Biochemist: The target is a bacterial DUF4180 domain-containing protein.

Target sequence: MPDIVMELHGMPVLVCAAEGPKLADEAAALDLIGEAMYAGAQWVSVPVERVAEDFFLLRTGLAGEIAQKFVNYRLCLTIVGDISHHVASSTALRDFVFETNRGRQLWFVTTPDEFAERLRPRTSGPTSQPRPEAGASADSGA

Starting nanobody sequence: DVQLQASGGGSVQAGGSLRLSCVASQNLSRFFLMGWYRQVPGSQRERVALIFLDAIIYAGSVEGRFTISRDNAKNSIYLQMNNLKPEDSAVYYCRAIGSGSYWGQGTQVTVSS

Predicted structure:
């Protein structure tokens, strides 16, 4: 099954199929980045089945290496699937996932629906795009 | 086996500035996440500012006033805190996540009105 590009809330997303080359090193990340850039995608969704187990072993450095490539090319990455067994075996991974999920660079979600819901535009959000708080007049000039 | 040493806290009047420093015992390239948290007695630690590789994330309450930065040559991260408010009073902790998850000892910041 090929990877596909779809729009989620106006955002072009490269949705990777469960079958295909594993995201196992920097070269594999660059291949996905190249595919996303060619398709005009701003976000890449990778099912957990396509992610090498070493990604979830933080001491290997693989997660950081891959994430850095996506950051450098201004693309965002989401891993979709159940990673509970990885998180249960590593406090560092649990903390890493918790913190990255509070940003907009790398997400870990359980289902494609959860990813789509997180991607929905917001009028104010915890993203790196802060809402102006000064002069928080409740007056609606409506 | 990773040690984080936070410093730079102190007392300041509202509207003032402070700069916190955190020195790591290892090269910062070994960490995927590093940054600052704060805690008021009786509350849980809250995230203030994080560096995720080259991306920076701020809590909404400090964005525009605080700036996180790093100096790889000195194995250090910094928090420049401007326009301080009494609600910024807390113990500030640095944190790093790499092969493990590590916390520094806190440094007290007190902002008087």
């Amino acid at each position: 099954m090929p990877d596909i590009v779809m729009e989620l809330h106006g955002m072009p997303v490269l949705v990777c199929a469960a079958e295909g080359p594993k995201l196992a090193d920097e070269a594999a990340a660059l291949d996905l980045i190249g595919e996303a850039m060619y398709a005009g995608a701003q976000w890449v969704s990778v099912p957990v089945e396509r992610v090498a187990e070493d990604f979830f072993l933080l001491r290997t450095g693989l997660a950081g290496e891959i994430a850095q490539k996506f950051v450098n090319y201004r693309l965002c990455l989401t891993i979709v699937g159940d990673i509970s067994h990885h998180v249960a075996s590593s406090t560092a991974l649990r903390d890493f996932v918790f913190e990255t999920n509070r940003g907009r660079q790398l997400w870990f979600v359980t289902t494609p629906d959860e990813f789509a819901e997180r991607l929905r535009p917001r009028t104010s959000g915890p993203t790196s795009q802060p809402r102006p708080e000064a002069g928080a007049s409740a007056d609606s000039g409506a | 086996d990773v040690q984080l040493q936070a410093s730079g806290g102190g007392s300041v009047q509202a509207g003032g500035s402070l700069r916190l420093s955190c020195v790591a015992s290892q090269n910062l390239s070994r960490f995927f996440l590093m940054g600052w948290y704060r805690q008021v007695p009786g509350s849980q630690r809250e995230r203030v500012a994080l560096i995720f590789l080259d991306a920076i994330i701020y809590a909404g309450s400090v964005e525009g006033r605080f700036t996180i930065s790093r100096d790889n040559a000195k194995n250090s991260i910094y928090l420049q805190m401007n326009n301080l408010k009494p609600e910024d009073s807390a113990v500030y902790y640095c944190r790093a996540i790499g092969s493990g998850s590590y916390w520094g000892q806190g440094t007290q910041v007190t902002v008087s009105s």

The structures, and every verdict on whether binding rises, falls or holds, are computed rather than measured.

Does L53→F make the nanobody bind the target better?

Structural biologist: No, it is predicted to bind worse. In the binder's CDR2 loop, L53 rests against target helix residues A67 and Q68. Phenylalanine yields no reliable pose, so I can only infer that its ring is too bulky there. Leucine stays.

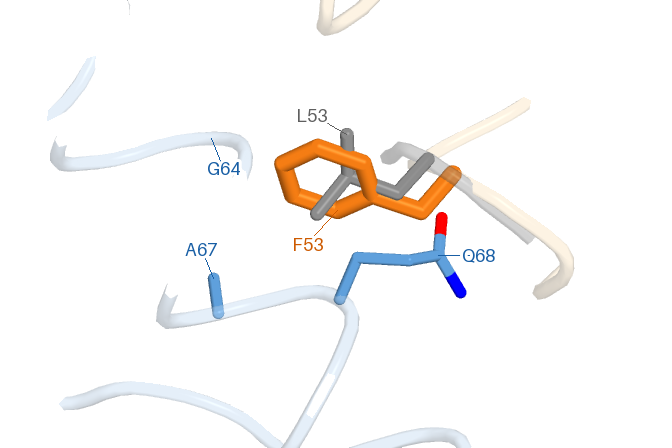
L53→F beside target G64, A67 and Q68, with the old side chain gray, the new one orange and target residues blue. These views use one predicted model apiece and draw its polar contacts as dashes; the text follows the consensus of the predictions, so the two can differ.

Biochemist: Can you tell me whether F32→Y improves affinity?

Structural biologist: Yes, predicted affinity improves. In CDR1, F32 lies against target L58, G61, G64 and F96. The pose shifts, but tyrosine keeps those contacts and adds hydrogen bonds to the backbone of L58 and G61. Its hydroxyl probably anchors a ring that already fits. This becomes the best design so far.

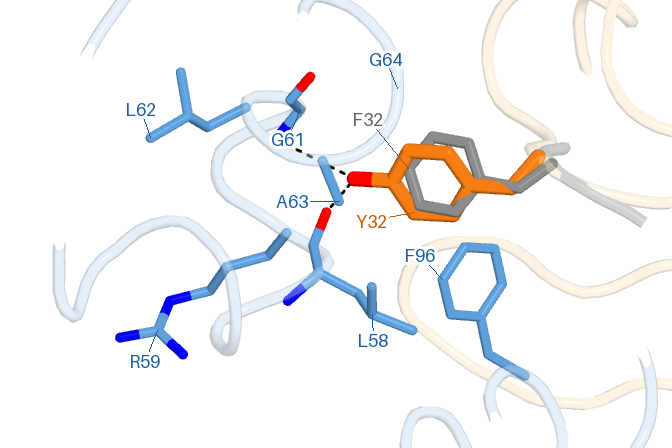
F32→Y among target L58, G61, G64 and F96.

Biochemist: Does Y32→W + I97→Y improve complementarity at the interface?

Structural biologist: No, modelled binding worsens sharply. Tryptophan lacks the hydroxyl of binder Y32, while in CDR3 a large ring replaces I97, which sits against target D95 and F96. No dependable pose emerges. Crowding is plausible, but I cannot blame either mutation alone, and both are dropped.

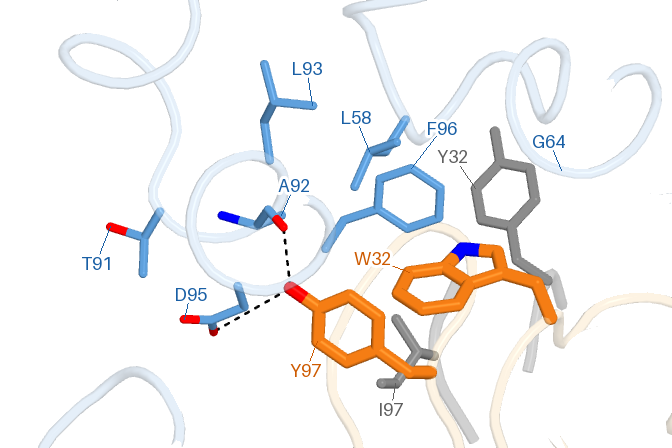
Y32→W + I97→Y near target L58, G64, A92, D95 and F96.

Biochemist: Does D54→T make it bind better?

Structural biologist: Yes, computed binding goes up. Aspartate and threonine at this CDR2 position both hydrogen-bond to target Q68, so the contacts don't explain the gain. A neutral side chain may cost less to withdraw from water. T54 joins Y32 in the best design so far.

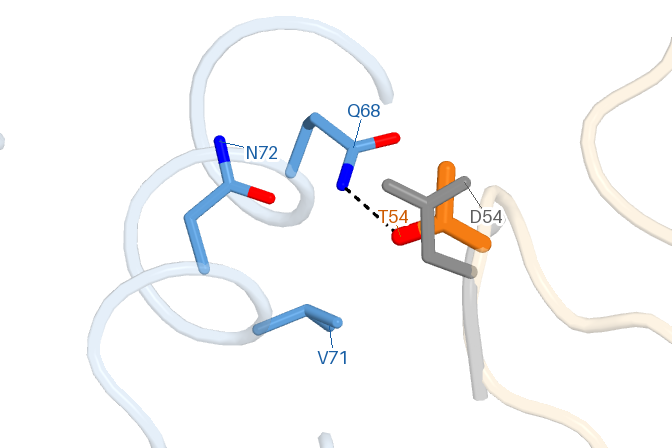
D54→T beside target Q68, V71 and N72.

Biochemist: Would F52→T improve affinity?

Structural biologist: No, predicted affinity drops steeply. In CDR2, F52 nestles against target F96, T100, Q105 and L106, whereas threonine makes no lasting contact. The binder shifts, and its L53 trades target A67 and Q68 for G64. Small gains elsewhere apparently cannot replace a ring covering that partly hydrophobic patch, so F52 stays.

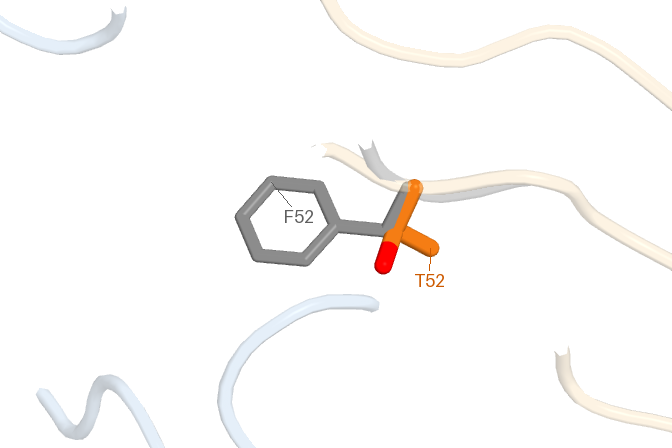
F52→T, with the old binder laid onto the new pose and no target residue close enough to draw.

Biochemist: Does T54→N give a better fit at the interface?

Structural biologist: No, binding is expected to worsen. Asparagine hydrogen-bonds to target N72 instead of Q68, one helical turn away, which suggests Q68 is the more useful partner. Binder W103 also loses contact with A142 at the target's tail. Threonine is retained.

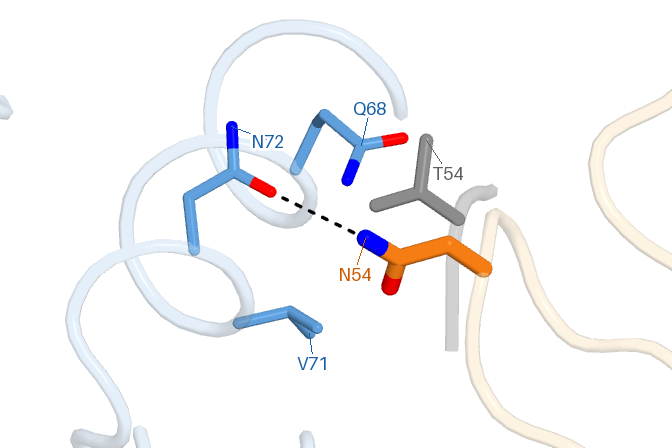
T54→N beside target Q68, V71 and N72.

Biochemist: Is binding any better with I57→D?

Structural biologist: No, predicted binding stays about the same. This CDR2 isoleucine only grazes target Q105, and aspartate only grazes target R104, probably too loosely for the opposite charges to help. Binder L53 gains contact with target G64, while binder W103 again loses A142, hinting that this tail contact matters little. The mutation is not kept.

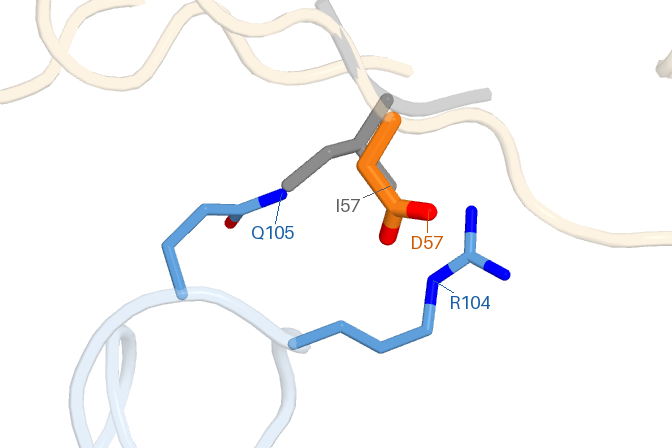
I57→D near target R104 and Q105.

Biochemist: Can you say whether M34→L + I57→N improves affinity?

Structural biologist: Yes, modelled affinity improves, though the contacts don't show why. Neither methionine nor leucine at CDR1 position 34 steadily touches the target, and N57 brushes target Q105 just as isoleucine does. Loop support or a more polar surface might contribute, but neither mutation is tested alone. Both enter the best design so far.

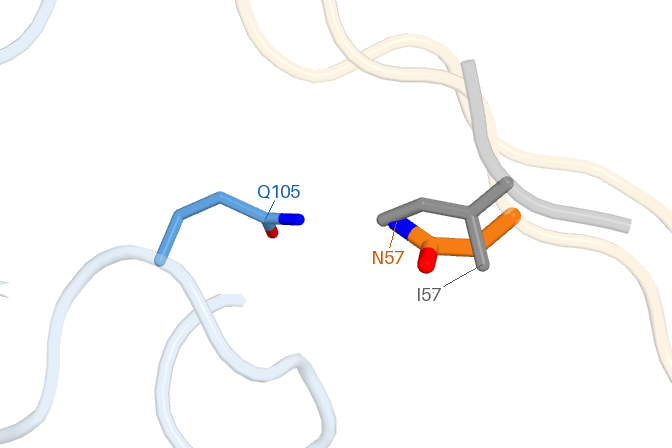
I57→N near target Q105.

Biochemist: Does G98→F + S101→W improve complementarity?

Structural biologist: No, computed binding becomes much worse. In CDR3, G98 skims target L58 and A92, and S101 touches and hydrogen-bonds to target D95. With both aromatics, the binder cannot be placed with confidence. Added bulk, lost glycine flexibility or the missing serine hydroxyl could each be responsible. Neither mutation is kept.

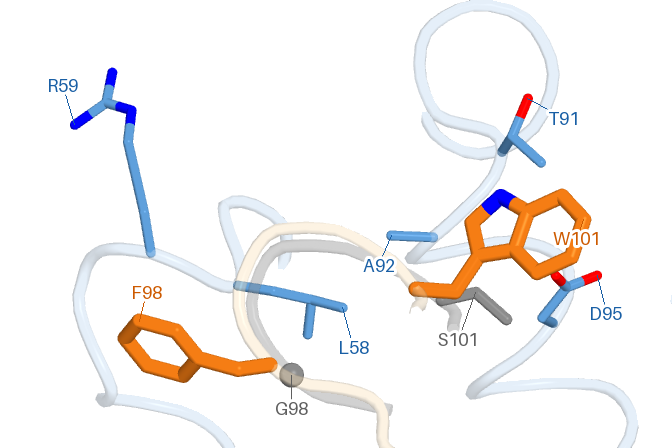
G98→F + S101→W near target L58, R59, T91, A92 and D95.

Biochemist: Does R30→K make it bind better?

Structural biologist: No, expected binding hardly changes. This CDR1 swap preserves the positive charge, and neither side chain holds a contact with the target, which probably explains the indifference. R30 stays.

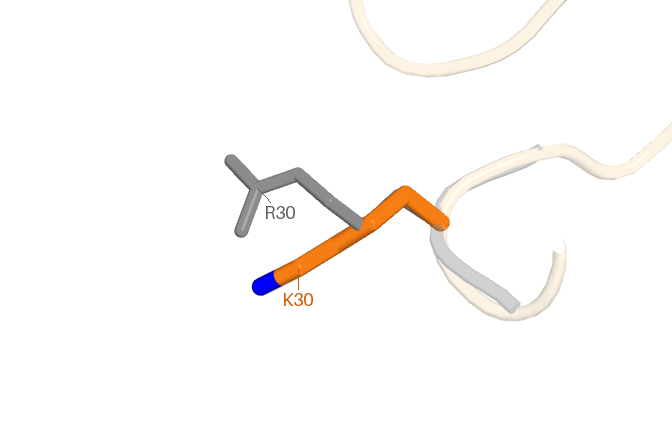
R30→K, with no target residue close enough to draw.

Biochemist: Would A55→T raise affinity?

Structural biologist: No, predicted affinity is steady. In CDR2, A55 touches target Q105, and threonine reaches V71 as well. However, the pose moves and binder framework residue R47 loses its hydrogen bond to the backbone of target E99. Gain and loss may cancel, and alanine remains.

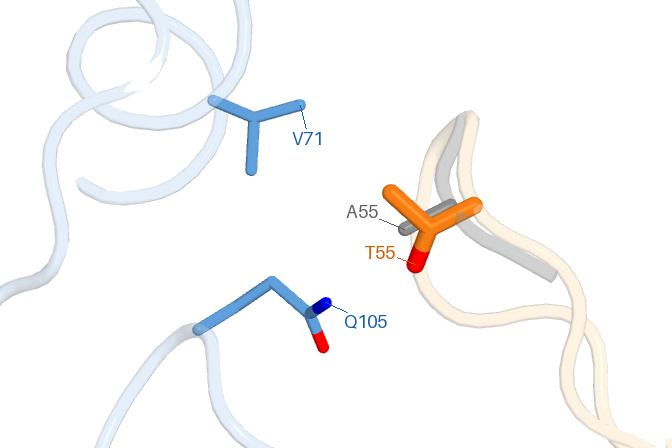
A55→T beside target V71 and Q105.

Biochemist: Does L33→Y improve the match between the surfaces?

Structural biologist: No, modelled binding worsens greatly. In CDR1, L33 leans on target F96 and E99. In a shifted pose, tyrosine touches and hydrogen-bonds to E99 but leaves F96. The new polar bond seems a poor exchange for that hydrophobic contact, so leucine stays.

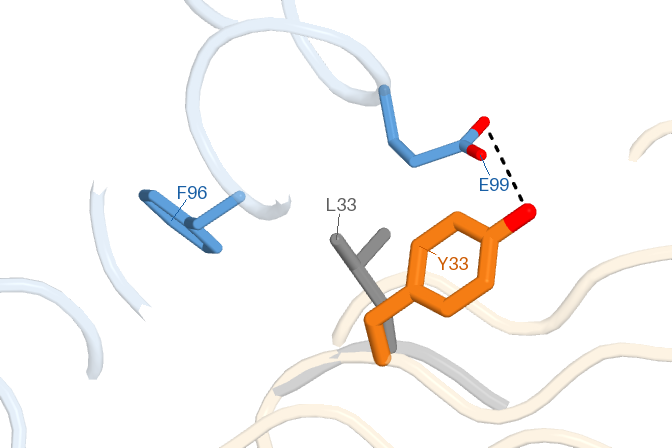
L33→Y beside target F96 and E99.

Biochemist: Does the nanobody bind better with F52→K?

Structural biologist: No, it is predicted to bind far worse. Lysine touches target E99 and hydrogen-bonds to its backbone, but gives up the patch of F96, T100, Q105 and L106. As the pose changes, binder L33 loses target F96, and binder R47 loses its bonds to the backbone of target E99 and R102. Like threonine, lysine apparently cannot supply the broad nonpolar face of F52, which is retained.

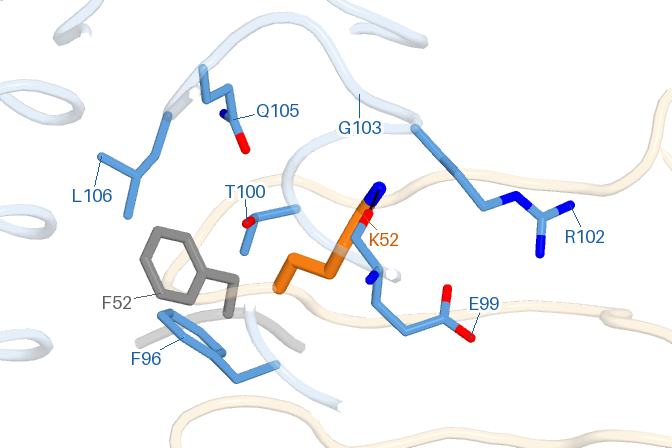
F52→K among target F96, E99, T100, R102, Q105 and L106.

Biochemist: Can you tell me whether Y32→T improves affinity?

Structural biologist: No, computed affinity falls a long way. Threonine only brushes target G64 and F96, losing tyrosine's close packing and its bonds to the backbone of L58 and G61. It is probably too short to span the site. Y32 stays.

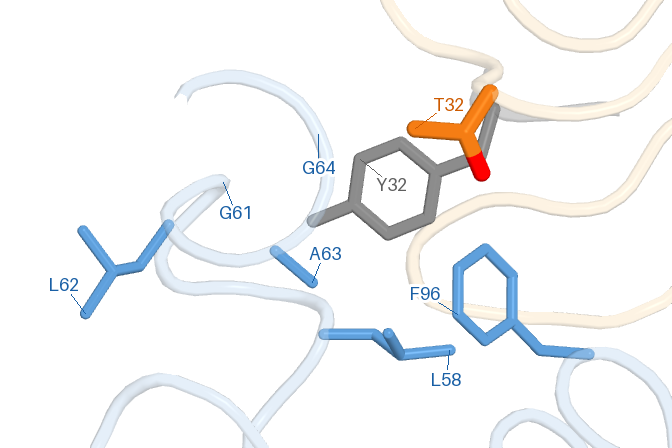
Y32→T among target L58, G61, G64 and F96.

Biochemist: Does L28→I + R30→K improve complementarity?

Structural biologist: No, predicted binding is essentially unchanged. The pose shifts, but neither CDR1 position steadily engages the target before or after these conservative swaps. The variant is not carried forward.

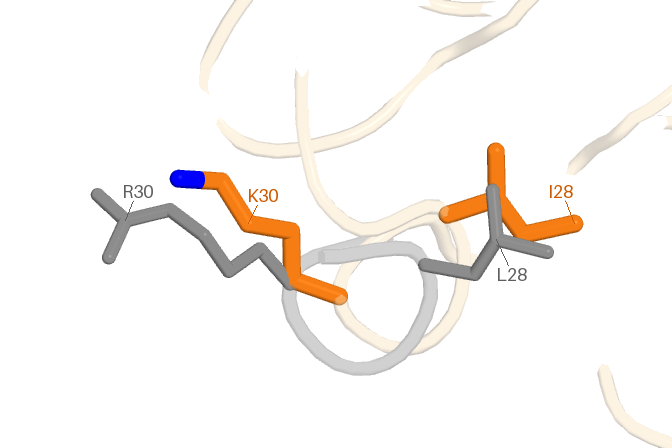
L28→I + R30→K, with no target residue close enough to draw.

Biochemist: Which design is best overall?

Structural biologist: The one carrying F32→Y + M34→L + D54→T + I57→N. It is predicted to bind far better than the starting nanobody, and its interface is modelled with confidence.

Final sequence: DVQLQASGGGSVQAGGSLRLSCVASQNLSRFYLLGWYRQVPGSQRERVALIFLTAINYAGSVEGRFTISRDNAKNSIYLQMNNLKPEDSAVYYCRAIGSGSYWGQGTQVTVSS

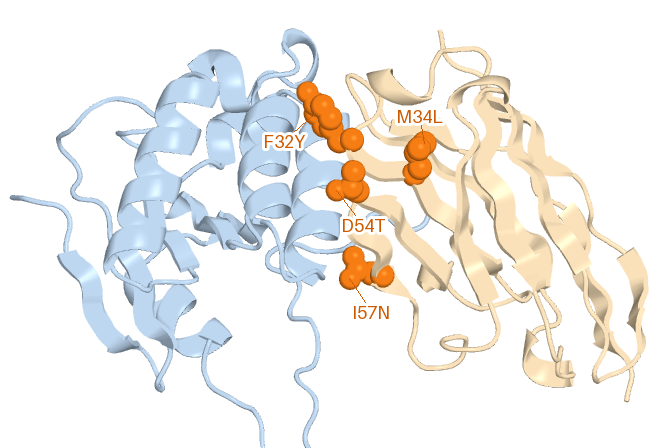
The whole final complex, with the target pale blue, the binder pale orange and side chains that differ from the start as orange spheres.

Biochemist: What does this target want from a binder?

Structural biologist: The predictions favor hydrophobic cover around target F96, supplied by binder Y32, L33, F52 and I97. Position 32 does best with tyrosine, whose ring packs while its hydroxyl reaches the target backbone. Position 52 favors phenylalanine, and positions 33 and 53 favor leucine over the aromatics tried. At 54, threonine bonding to target Q68 does best.

Beside that core, binder R95 forms salt bridges with target D95 and E99, binder R47 and Y37 engage E99, and binder S101 hydrogen-bonds to D95. That suggests keeping positive charges and hydrogen-bond donors opposite these acids, although no variant tests them individually. Binder L34 and N57 are favored as a pair, for unclear reasons.

The predictions argue against small or charged replacements for binder F52, shortening Y32, and the paired bulky mutations involving CDR3. Conservative swaps at 28 and 30 offer little, and a new hydrogen bond appears not to pay when it costs contact with target F96.